Q: The target is a thioesterase domain-containing protein: MTEPLDIAALSGVEQLRLGLKGGFVAPIARTVGFDLTEVEEGRVVFEAVPTAAVYNPLGSVHGGWIATVLDSACGCVVHSTLRSGQTYTTLELKTVFHKALSAGTPVRAEGRIVQAGRRAAFAEADLKGLDGRLYATATSTCLVMER

The starting nanobody, numbered sequentially like the target, is: EVQLVESGGGLVQPGGSLRLSCAASGFKFIAKSMSWVRQAPGKGLEWIGRIGVYGNTDYNPSLKSLVTISRDNSKNTLYLQMNSLRAEDTATYYCARLWSYLDLETLEFSLEFEYWGQGTTVTVSS

The predicted pose of the binder on its target:
């Protein structure tokens, strides 16, 4: 028997902690291949090991895959700052690619809140390997709304 | 063709220890976080813990002092070490890849087995 769960009463960070059990919050994570692994208010981490299936035609991990992971880190970190009854949507994502990424390289995408305002939230994220090597960074602006 | 095969269950006395194994095949085990769950007779599923790609672990707070999850990526094998077993730990133990989804429009949570094994039964009895 399970306890009743009132998801509507949970804060954003509490909602994200439900996803830690399975490593996902949204269906795109399953499709693209990354897991939510750490959650706290104002900071989230996704982990992934990209495969050759997400390569660009030049033989490295597609920038779109990288942008998807970083978008998720930015959006989830904004989510982690929300009160019950709030939601959000992404207005802007800028991704900068610093180093080519090869399949089989374990990476962490860490999202951090820059500012969580009433109507606008600003986040940043980085994608790094186990050795601390920086592959990409992103910034994002999100609109915060009442449900 | 995905297979998760648990082993190491059996009868153990209270206070005893047991190590369960899970052999994985048919998917990229090294690229996936993996979980252990259990189901006591007549009860719902209980999440035990998860181990990430880097080996970091996260445990059910009520079980944290009793369990350790580890993985051997060279053997595609997941382990659950259990200590100080009690009668209430009697359950079928499953190795799993879990998929959790929170739908922010409907506020519905689902926890799904993306892959899971047949389970191995642990009975703690004097």
């Amino acid at each position: 028997m399970t306890e009743p769960l009132d998801i509507a009463a949970l804060s954003g960070v509490e909602q994200l902690r439900l996803g830690l059990k399975g490593g996902f919050v949204a269906p795109i994570a399953r499709t693209v291949g990354f897991d939510l692994t750490e959650v706290e208010e104002g900071r989230v981490v996704f982990e992934a090991v990209p495969t050759a299936a997400v390569y660009n035609p030049l033989g490295s991990v597609h920038g779109g895959w990288i942008a998807t992971v970083l978008d998720s880190a930015c959006g989830c970190v904004v989510h982690s700052t929300l009160r019950s009854g709030q939601t959000y949507t992404t207005l802007e994502l800028k991704t900068v690619f610093h180093k080519a990424l090869s399949a089989g390289t374990p990476v962490r995408a860490e999202g951090r809140i820059v500012q969580a305002g009433r109507r606008a939230a600003f986040a940043e994220a980085d994608l790094k390997g186990l050795d601390g090597r920086l592959y990409a960074t992103a910034t994002s602006t999100c609109l915060v709304m009442e449900r | 063709e995905v297979q998760l095969v648990e082993s190491g269950g059996g009868l153990v006395q209270p206070g005893g220890s047991l190590r369960l194994s899970c052999a994985a095949s048919g998917f990229k085990f090294i690229a996936k976080s993996m979980s252990w769950v259990r189901q006591a007779p007549g009860k719902g599923l209980e999440w035990i813990g998860r181990i990430g790609v880097y080996g970091n672990t996260d445990y059910n707070p009520s079980l944290k002092s009793l369990v350790t999850i580890s993985r051997d990526n060279s053997k595609n094998t997941l382990y659950l070490q259990m200590n100080s077993l009690r009668a209430e730990d009697t359950a079928t133990y499953y190795c799993a890849r879990l998929w959790s989804y929170l739908d922010l429009e409907t506020l519905e949570f689902s926890l799904e087995f993306e892959y899971w094994g047949q389970g191995t039964t642990v009975t703690v009895s004097s």

A: All the structures and effects on binding discussed here are computed predictions, not laboratory measurements.

Q: What happens with S100R and L107V, both in the binder's CDR3?

A: This mutant ranks far lower than the starting design, which remains the parent sequence. S100 hydrogen bonds to the backbone of target G19, G22 and F24, while binder L107 rests against target I7, A8 and R147. The mutant cannot be placed reliably on the target. Arginine may be too large for the serine's niche, but the pair doesn't separate the two effects.

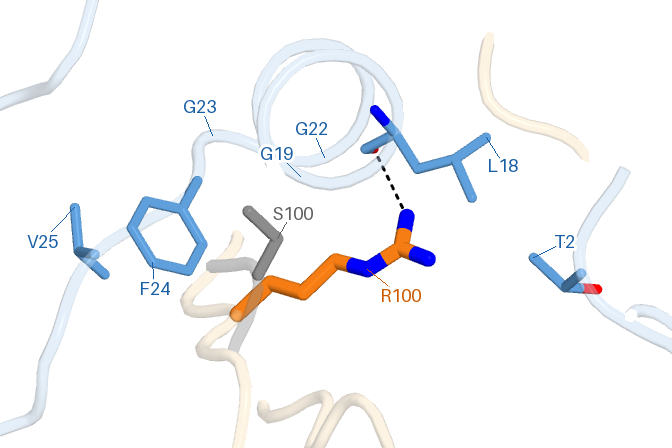
S100R near target G19, G22 and F24, with the old side chain in gray, the new one in orange and target residues in blue. In every panel, a dashed line is a polar contact in that particular model; the description keeps to bonds found in a majority of the models.

Q: And V53L, in CDR2?

A: Predicted affinity is far higher, and this becomes the parent sequence. Valine only grazes target E47 and V49. Leucine lies against the target's strand residues D35, E47 and A48, and its backbone hydrogen bonds to E47. Branching one carbon farther from the backbone probably lets it settle more closely. Elsewhere, binder F109 gains contact with target I7.

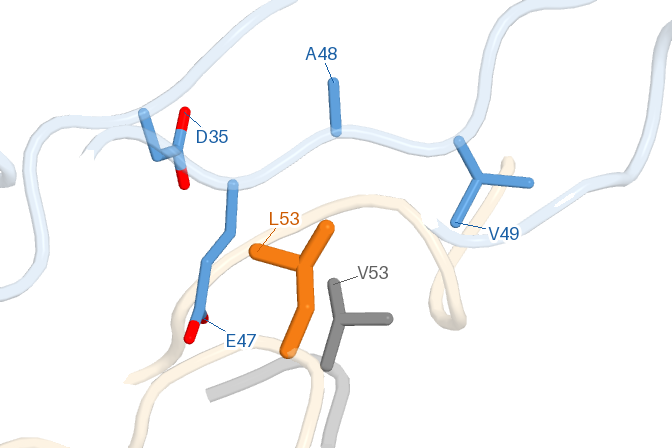
V53L beside target D35, E47, A48 and V49.

Q: What does L104G do in CDR3?

A: It ranks far worse than the parent sequence and is dropped. Leucine touches H79 on a target helix and makes a backbone hydrogen bond to target R147. With glycine, no dependable binding arrangement emerges. Removing the side chain plausibly costs both the packing and some of the loop's stiffness.

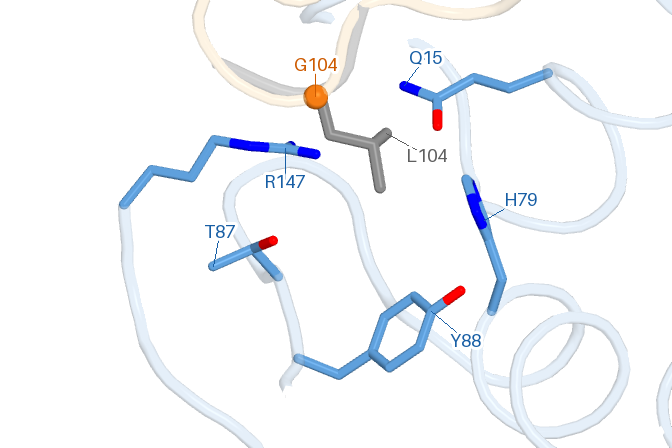
L104G with target Q15, H79 and R147.

Q: How about L104D at the same position?

A: That ranks lower, so leucine stays. Aspartate keeps the backbone bond to target R147, adds a salt bridge to it and hydrogen bonds to target T87. However, the packing against target H79 disappears, as does that of binder S100 against target G19. The new polar contacts apparently don't repay the lost packing and the cost of stripping water from a charge.

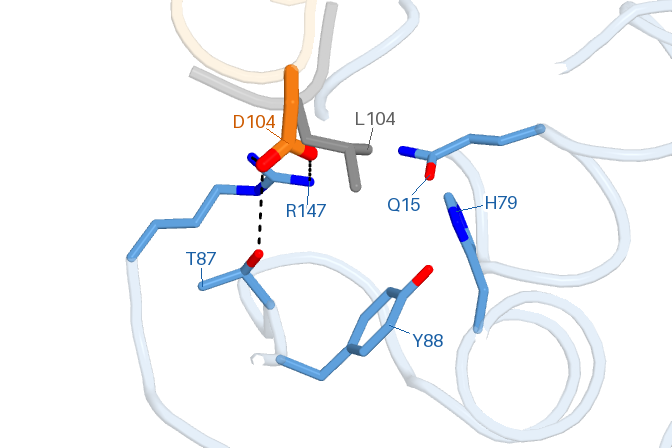
L104D with target H79, T87 and R147.

Q: What about N56K in CDR2 together with S100A in CDR3?

A: The mutant is expected to be a stronger binder, and both mutations join the parent sequence. Lysine keeps asparagine's contact with target E38 but gives up its hydrogen bond to the T37 backbone. Alanine loses serine's bonds to the backbone of target G19 and F24, yet still nestles against G19 and G22. Small size may matter more there than a hydroxyl. The contacts don't explain the gain, and neither mutation can be credited alone.

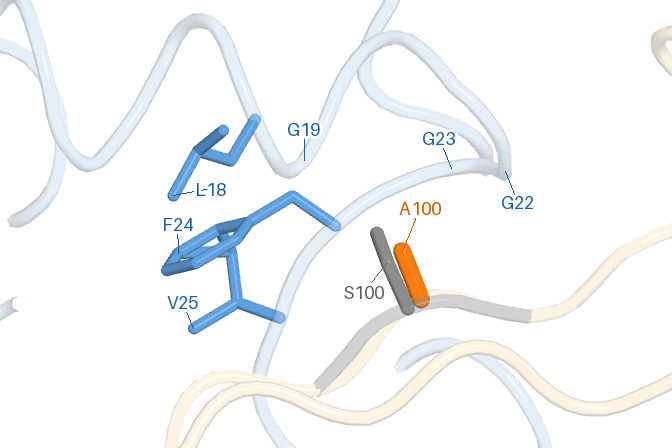
S100A next to target G19, G22 and F24.

Q: How does S33R, in CDR1, fare?

A: Predicted affinity is far lower, and serine is retained. Serine hydrogen bonds to target D35 through both backbone and side chain. Arginine replaces those bonds with a salt bridge and reaches target G22 and G23, while binder S35 and L111 lose their contacts with target K21. Although the charge is complementary, the long side chain seems to unsettle its surroundings.

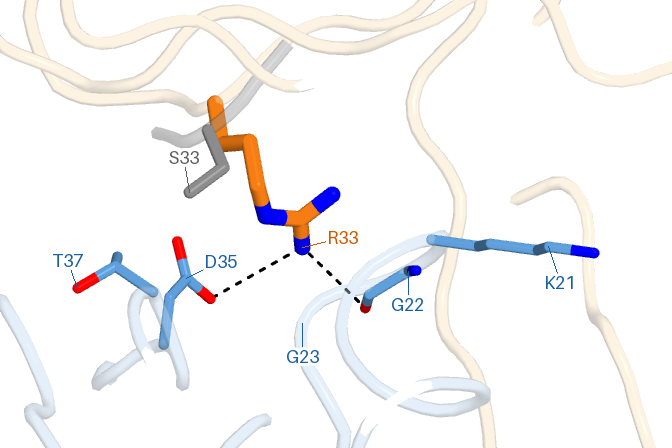
S33R among target K21, G22, G23 and D35.

Q: Suppose Y54V in CDR2 is paired with L111D in CDR3?

A: The pair ranks far worse and is set aside. Tyrosine spreads across target E47, P106, V107, R108 and L130, whereas valine reaches only L130. Binder L111 leans on target K21, which aspartate hardly meets despite its opposite charge. Binder R50 and L107 also lose some packing. Both mutations shrink the nonpolar contact surface, so either could be responsible.

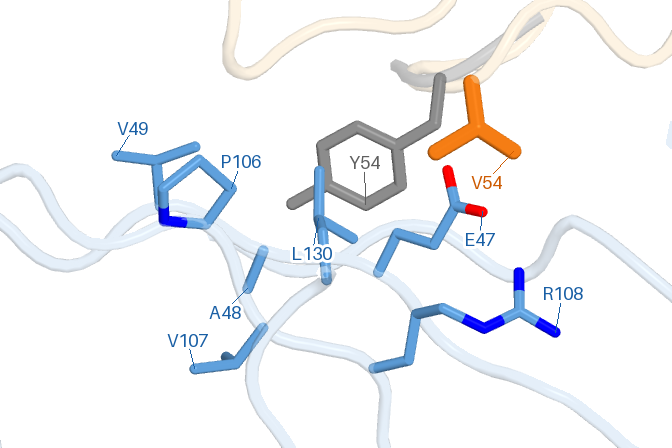
Y54V with target E47, P106, V107, R108 and L130.

Q: And A31I in CDR1 with R50Y in CDR2?

A: This ranks far lower, leaving the parent sequence as it is. Isoleucine touches target V49 just as alanine does. Tyrosine preserves arginine's packing against target L20 and T37 and its bond to the T37 backbone, but not the bond to the L20 backbone. That loss, or crowding at either position, may contribute, though the contact changes look modest for so large a drop.

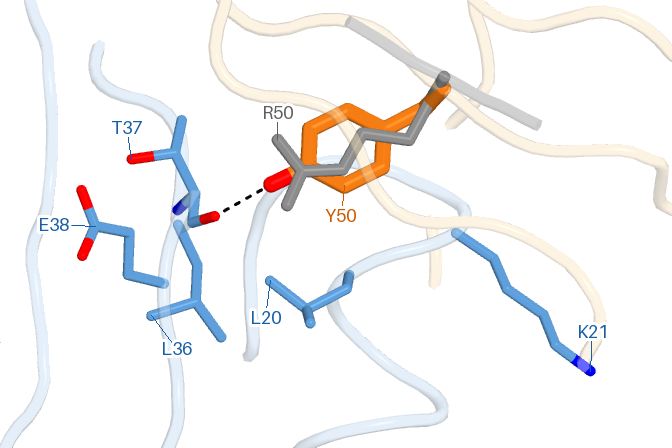
R50Y beside target L20 and T37.

Q: What is the result of Y54F, in CDR2?

A: It ranks higher and is carried forward. Phenylalanine covers the same target patch of E47, P106, V107, R108 and L130, without tyrosine's hydrogen bonds to the backbone of A48 and V107. Binder K28 also picks up target T51. The ring appears to be what this site values, and a partly buried hydroxyl may cost more than its bonds return.

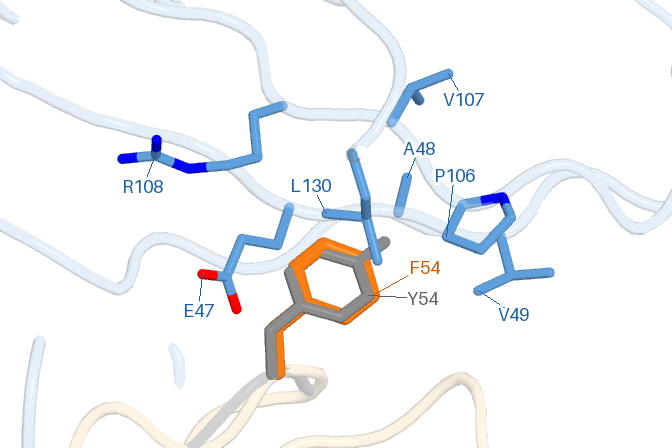
Y54F with target E47, A48, P106, V107, R108 and L130.

Q: What if CDR3 takes both L104F and L107D?

A: The ranking is about the same, so neither is adopted. Phenylalanine keeps leucine's contacts with target H79 and R147 and adds Q15. Aspartate at binder position 107 leaves target I7, stays against A8 and forms a salt bridge with R147, which loses its bond to the backbone of binder E105. The mutations may each be neutral, or they may offset one another.

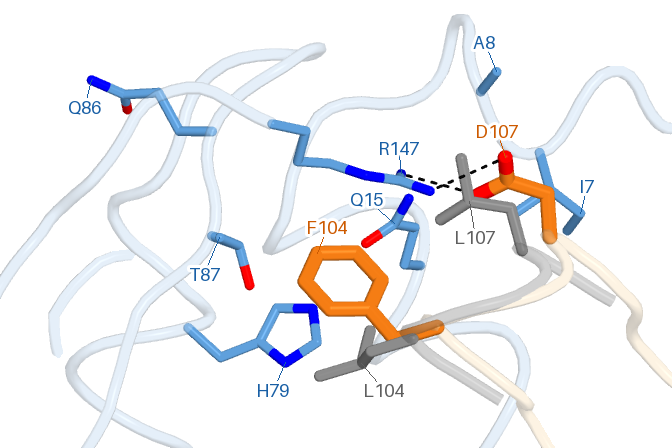
L104F and L107D near target I7, A8, Q15, H79 and R147.

Q: Where does D58L, in CDR2, rank?

A: Roughly level with the parent sequence, which keeps its aspartate. That residue only skims target L20 and T37. Leucine makes fuller contact with L20, but binder R50 stops packing there, so one contact seems to replace another. A salt bridge gained between binder E114 and target R30 brings no evident net benefit.

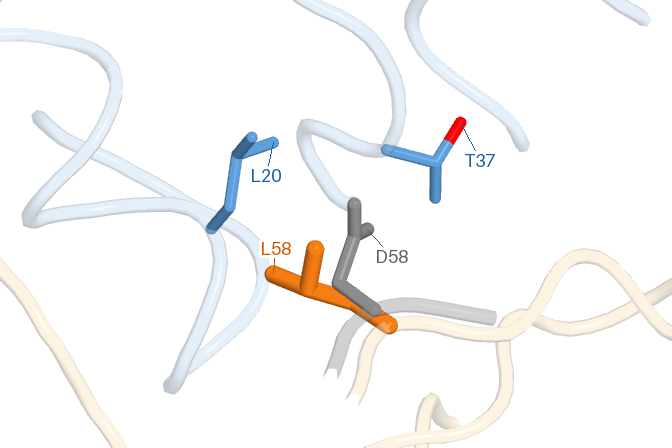
D58L alongside target L20 and T37.

Q: How do R97L and W99P do together in CDR3?

A: The mutant is expected to be a far weaker binder and is discarded. Leucine abandons arginine's salt bridge to target D35 and finds no lasting partner. Tryptophan covers target F24, A29 and R30, of which proline retains only F24. Binder K28, A31 and L111 lose contacts too. The missing charge, the missing aromatic ring and proline's constraint on the backbone could all contribute.

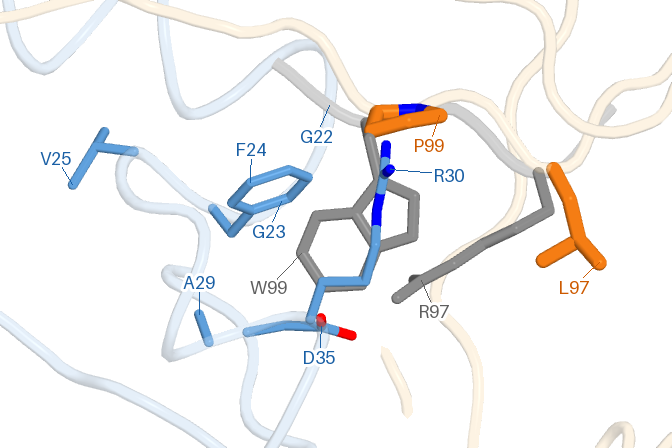
R97L and W99P with target F24, A29, R30 and D35.

Q: What about L53I in CDR2 plus W99Y in CDR3?

A: Predicted affinity is lower, so neither is kept. Isoleucine holds on to target E47 and A48 but exchanges D35 for V49. Tyrosine, smaller than tryptophan, still meets target F24 and R30 but misses A29. Binder K28 also parts from target T51. This mutant alone can't show which mutation matters more.

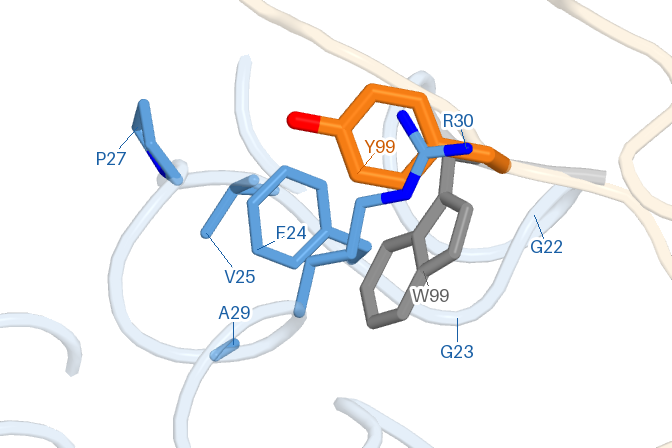
W99Y near target F24, A29 and R30.

Q: And S33N in CDR1 combined with D58T in CDR2?

A: The combination ranks worse and isn't carried forward. Asparagine makes the same kinds of hydrogen bond to target D35 as serine, and threonine sits against target L20 more fully than aspartate. Elsewhere, binder L53 loses target D35, binder K28 loses target T51, and binder W99 shifts from target F24 to V25. Extra bulk at position 33 may displace its neighbours, in keeping with S33R, though D58T could share the blame.

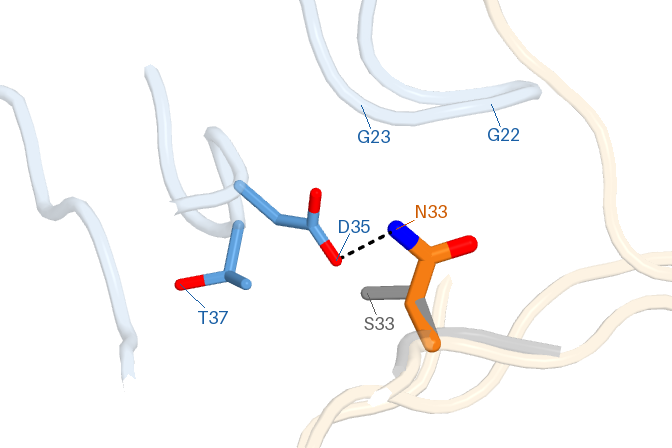
S33N beside target G22, G23 and D35.

Q: What does L107E do by itself in CDR3?

A: Predicted affinity is essentially unchanged, and leucine remains. Like aspartate earlier, glutamate gives up target I7, keeps A8 and forms a salt bridge with R147, while binder E105 loses its backbone bond to that arginine. Nonpolar packing and charge pairing look like an even trade here.

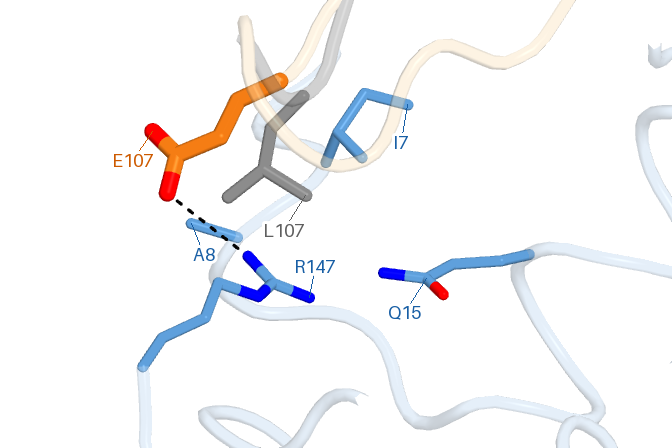
L107E with target I7, A8 and R147.

Q: How about the binder mutations S35D in CDR1 and L98Q in CDR3?

A: Together they rank far lower, and the parent sequence stands. Serine's hydrogen bond to the backbone of target K21 is lost with aspartate. Glutamine bonds to that backbone instead, where leucine merely brushes K21 and G22. Binder R50 also loses its packing against target L20 and its bond to target T37. Burying an acid without a good partner could be costly, but its effect isn't isolated.

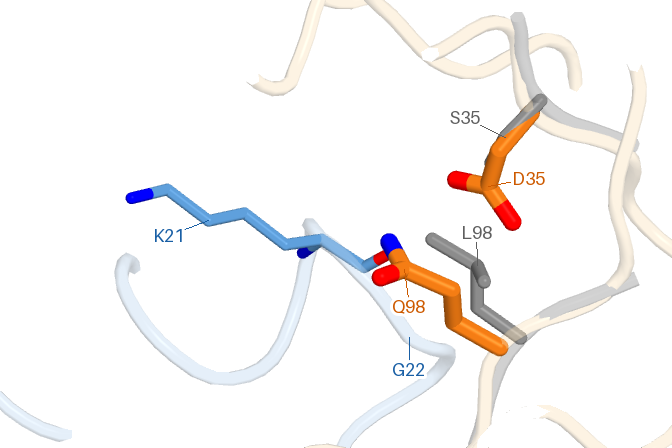
S35D and L98Q next to target K21 and G22.

Q: What happens with L53P, in CDR2?

A: It ranks about equally, so the parent sequence keeps leucine. Proline touches only target E47, without leucine's backbone bond or its contacts with D35 and A48, and binder W99 loses target F24. The contacts don't explain why this is tolerated. Perhaps proline's rigidity holds the loop in a suitable shape.

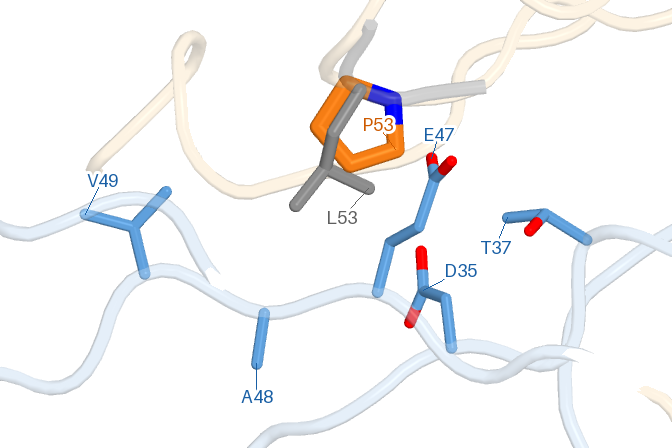
L53P near target D35, E47 and A48.

Q: And L53I on its own?

A: This mutant is expected to be a weaker binder and is not adopted. Isoleucine again trades target D35 for V49, and binder K28 loses target T51, although binder F54 gains a backbone bond to target E47. So L53I could account for the earlier drop, leaving the effect of W99Y uncertain. Since proline also lacks the D35 contact, the likelier problem is branching next to the backbone, which isoleucine shares with valine.

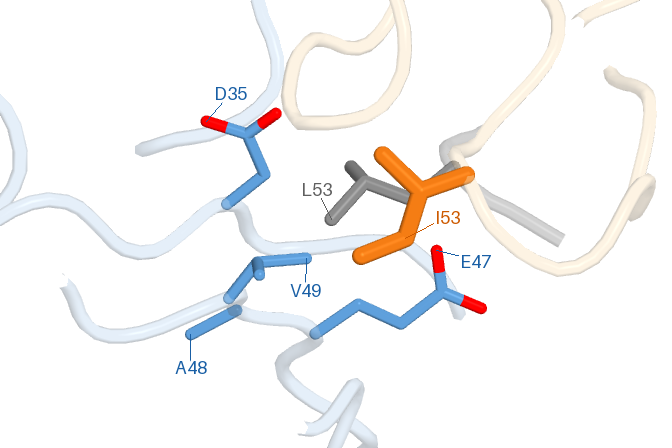
L53I with target D35, E47, A48 and V49.

Q: Which design ranks best overall?

A: The one carrying V53L, Y54F, N56K and S100A. It ranks far higher than the starting design, and its interface is predicted with confidence. Its sequence is: EVQLVESGGGLVQPGGSLRLSCAASGFKFIAKSMSWVRQAPGKGLEWIGRIGLFGKTDYNPSLKSLVTISRDNSKNTLYLQMNSLRAEDTATYYCARLWAYLDLETLEFSLEFEYWGQGTTVTVSS

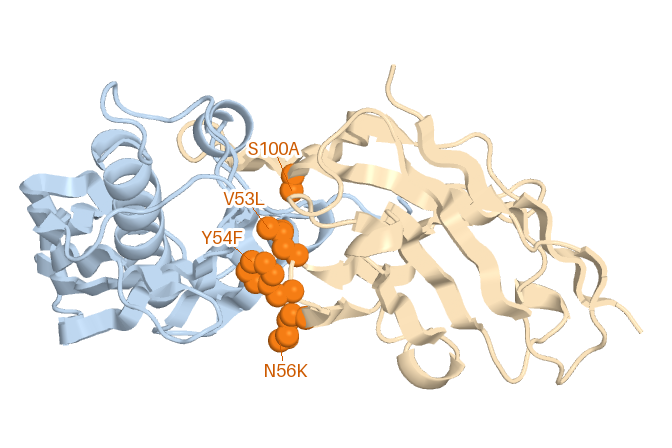
The whole final complex, with the target in pale blue, the binder in pale orange and the side chains that differ from the start as orange spheres.

Q: What does this target want from a binder?

A: The predictions favor nonpolar CDR2 side chains against the target's strands: leucine at binder position 53 beside target E47 and A48, with proline tolerated, and phenylalanine at 54 across target P106, V107, R108 and L130. They also favor a large hydrophobic residue at binder position 104 against target H79, and a small serine at 33 bonding to target D35.

With less certainty, because the evidence comes from paired mutations, they favor a small residue at binder position 100 against target G19 and G22, R97 paired with target D35, W99 over target F24 and R30, and the bonds from binder R50 and S35 to the target backbone around L20 and K21. Binder positions 58 and 107 are more forgiving.

The changes to avoid in the binder are valine or isoleucine at 53, glycine or aspartate at 104, arginine at 33, and probably bulk at 100 or loss of the ring at 54. In these predictions, a new salt bridge that comes at the expense of existing contacts at best breaks even.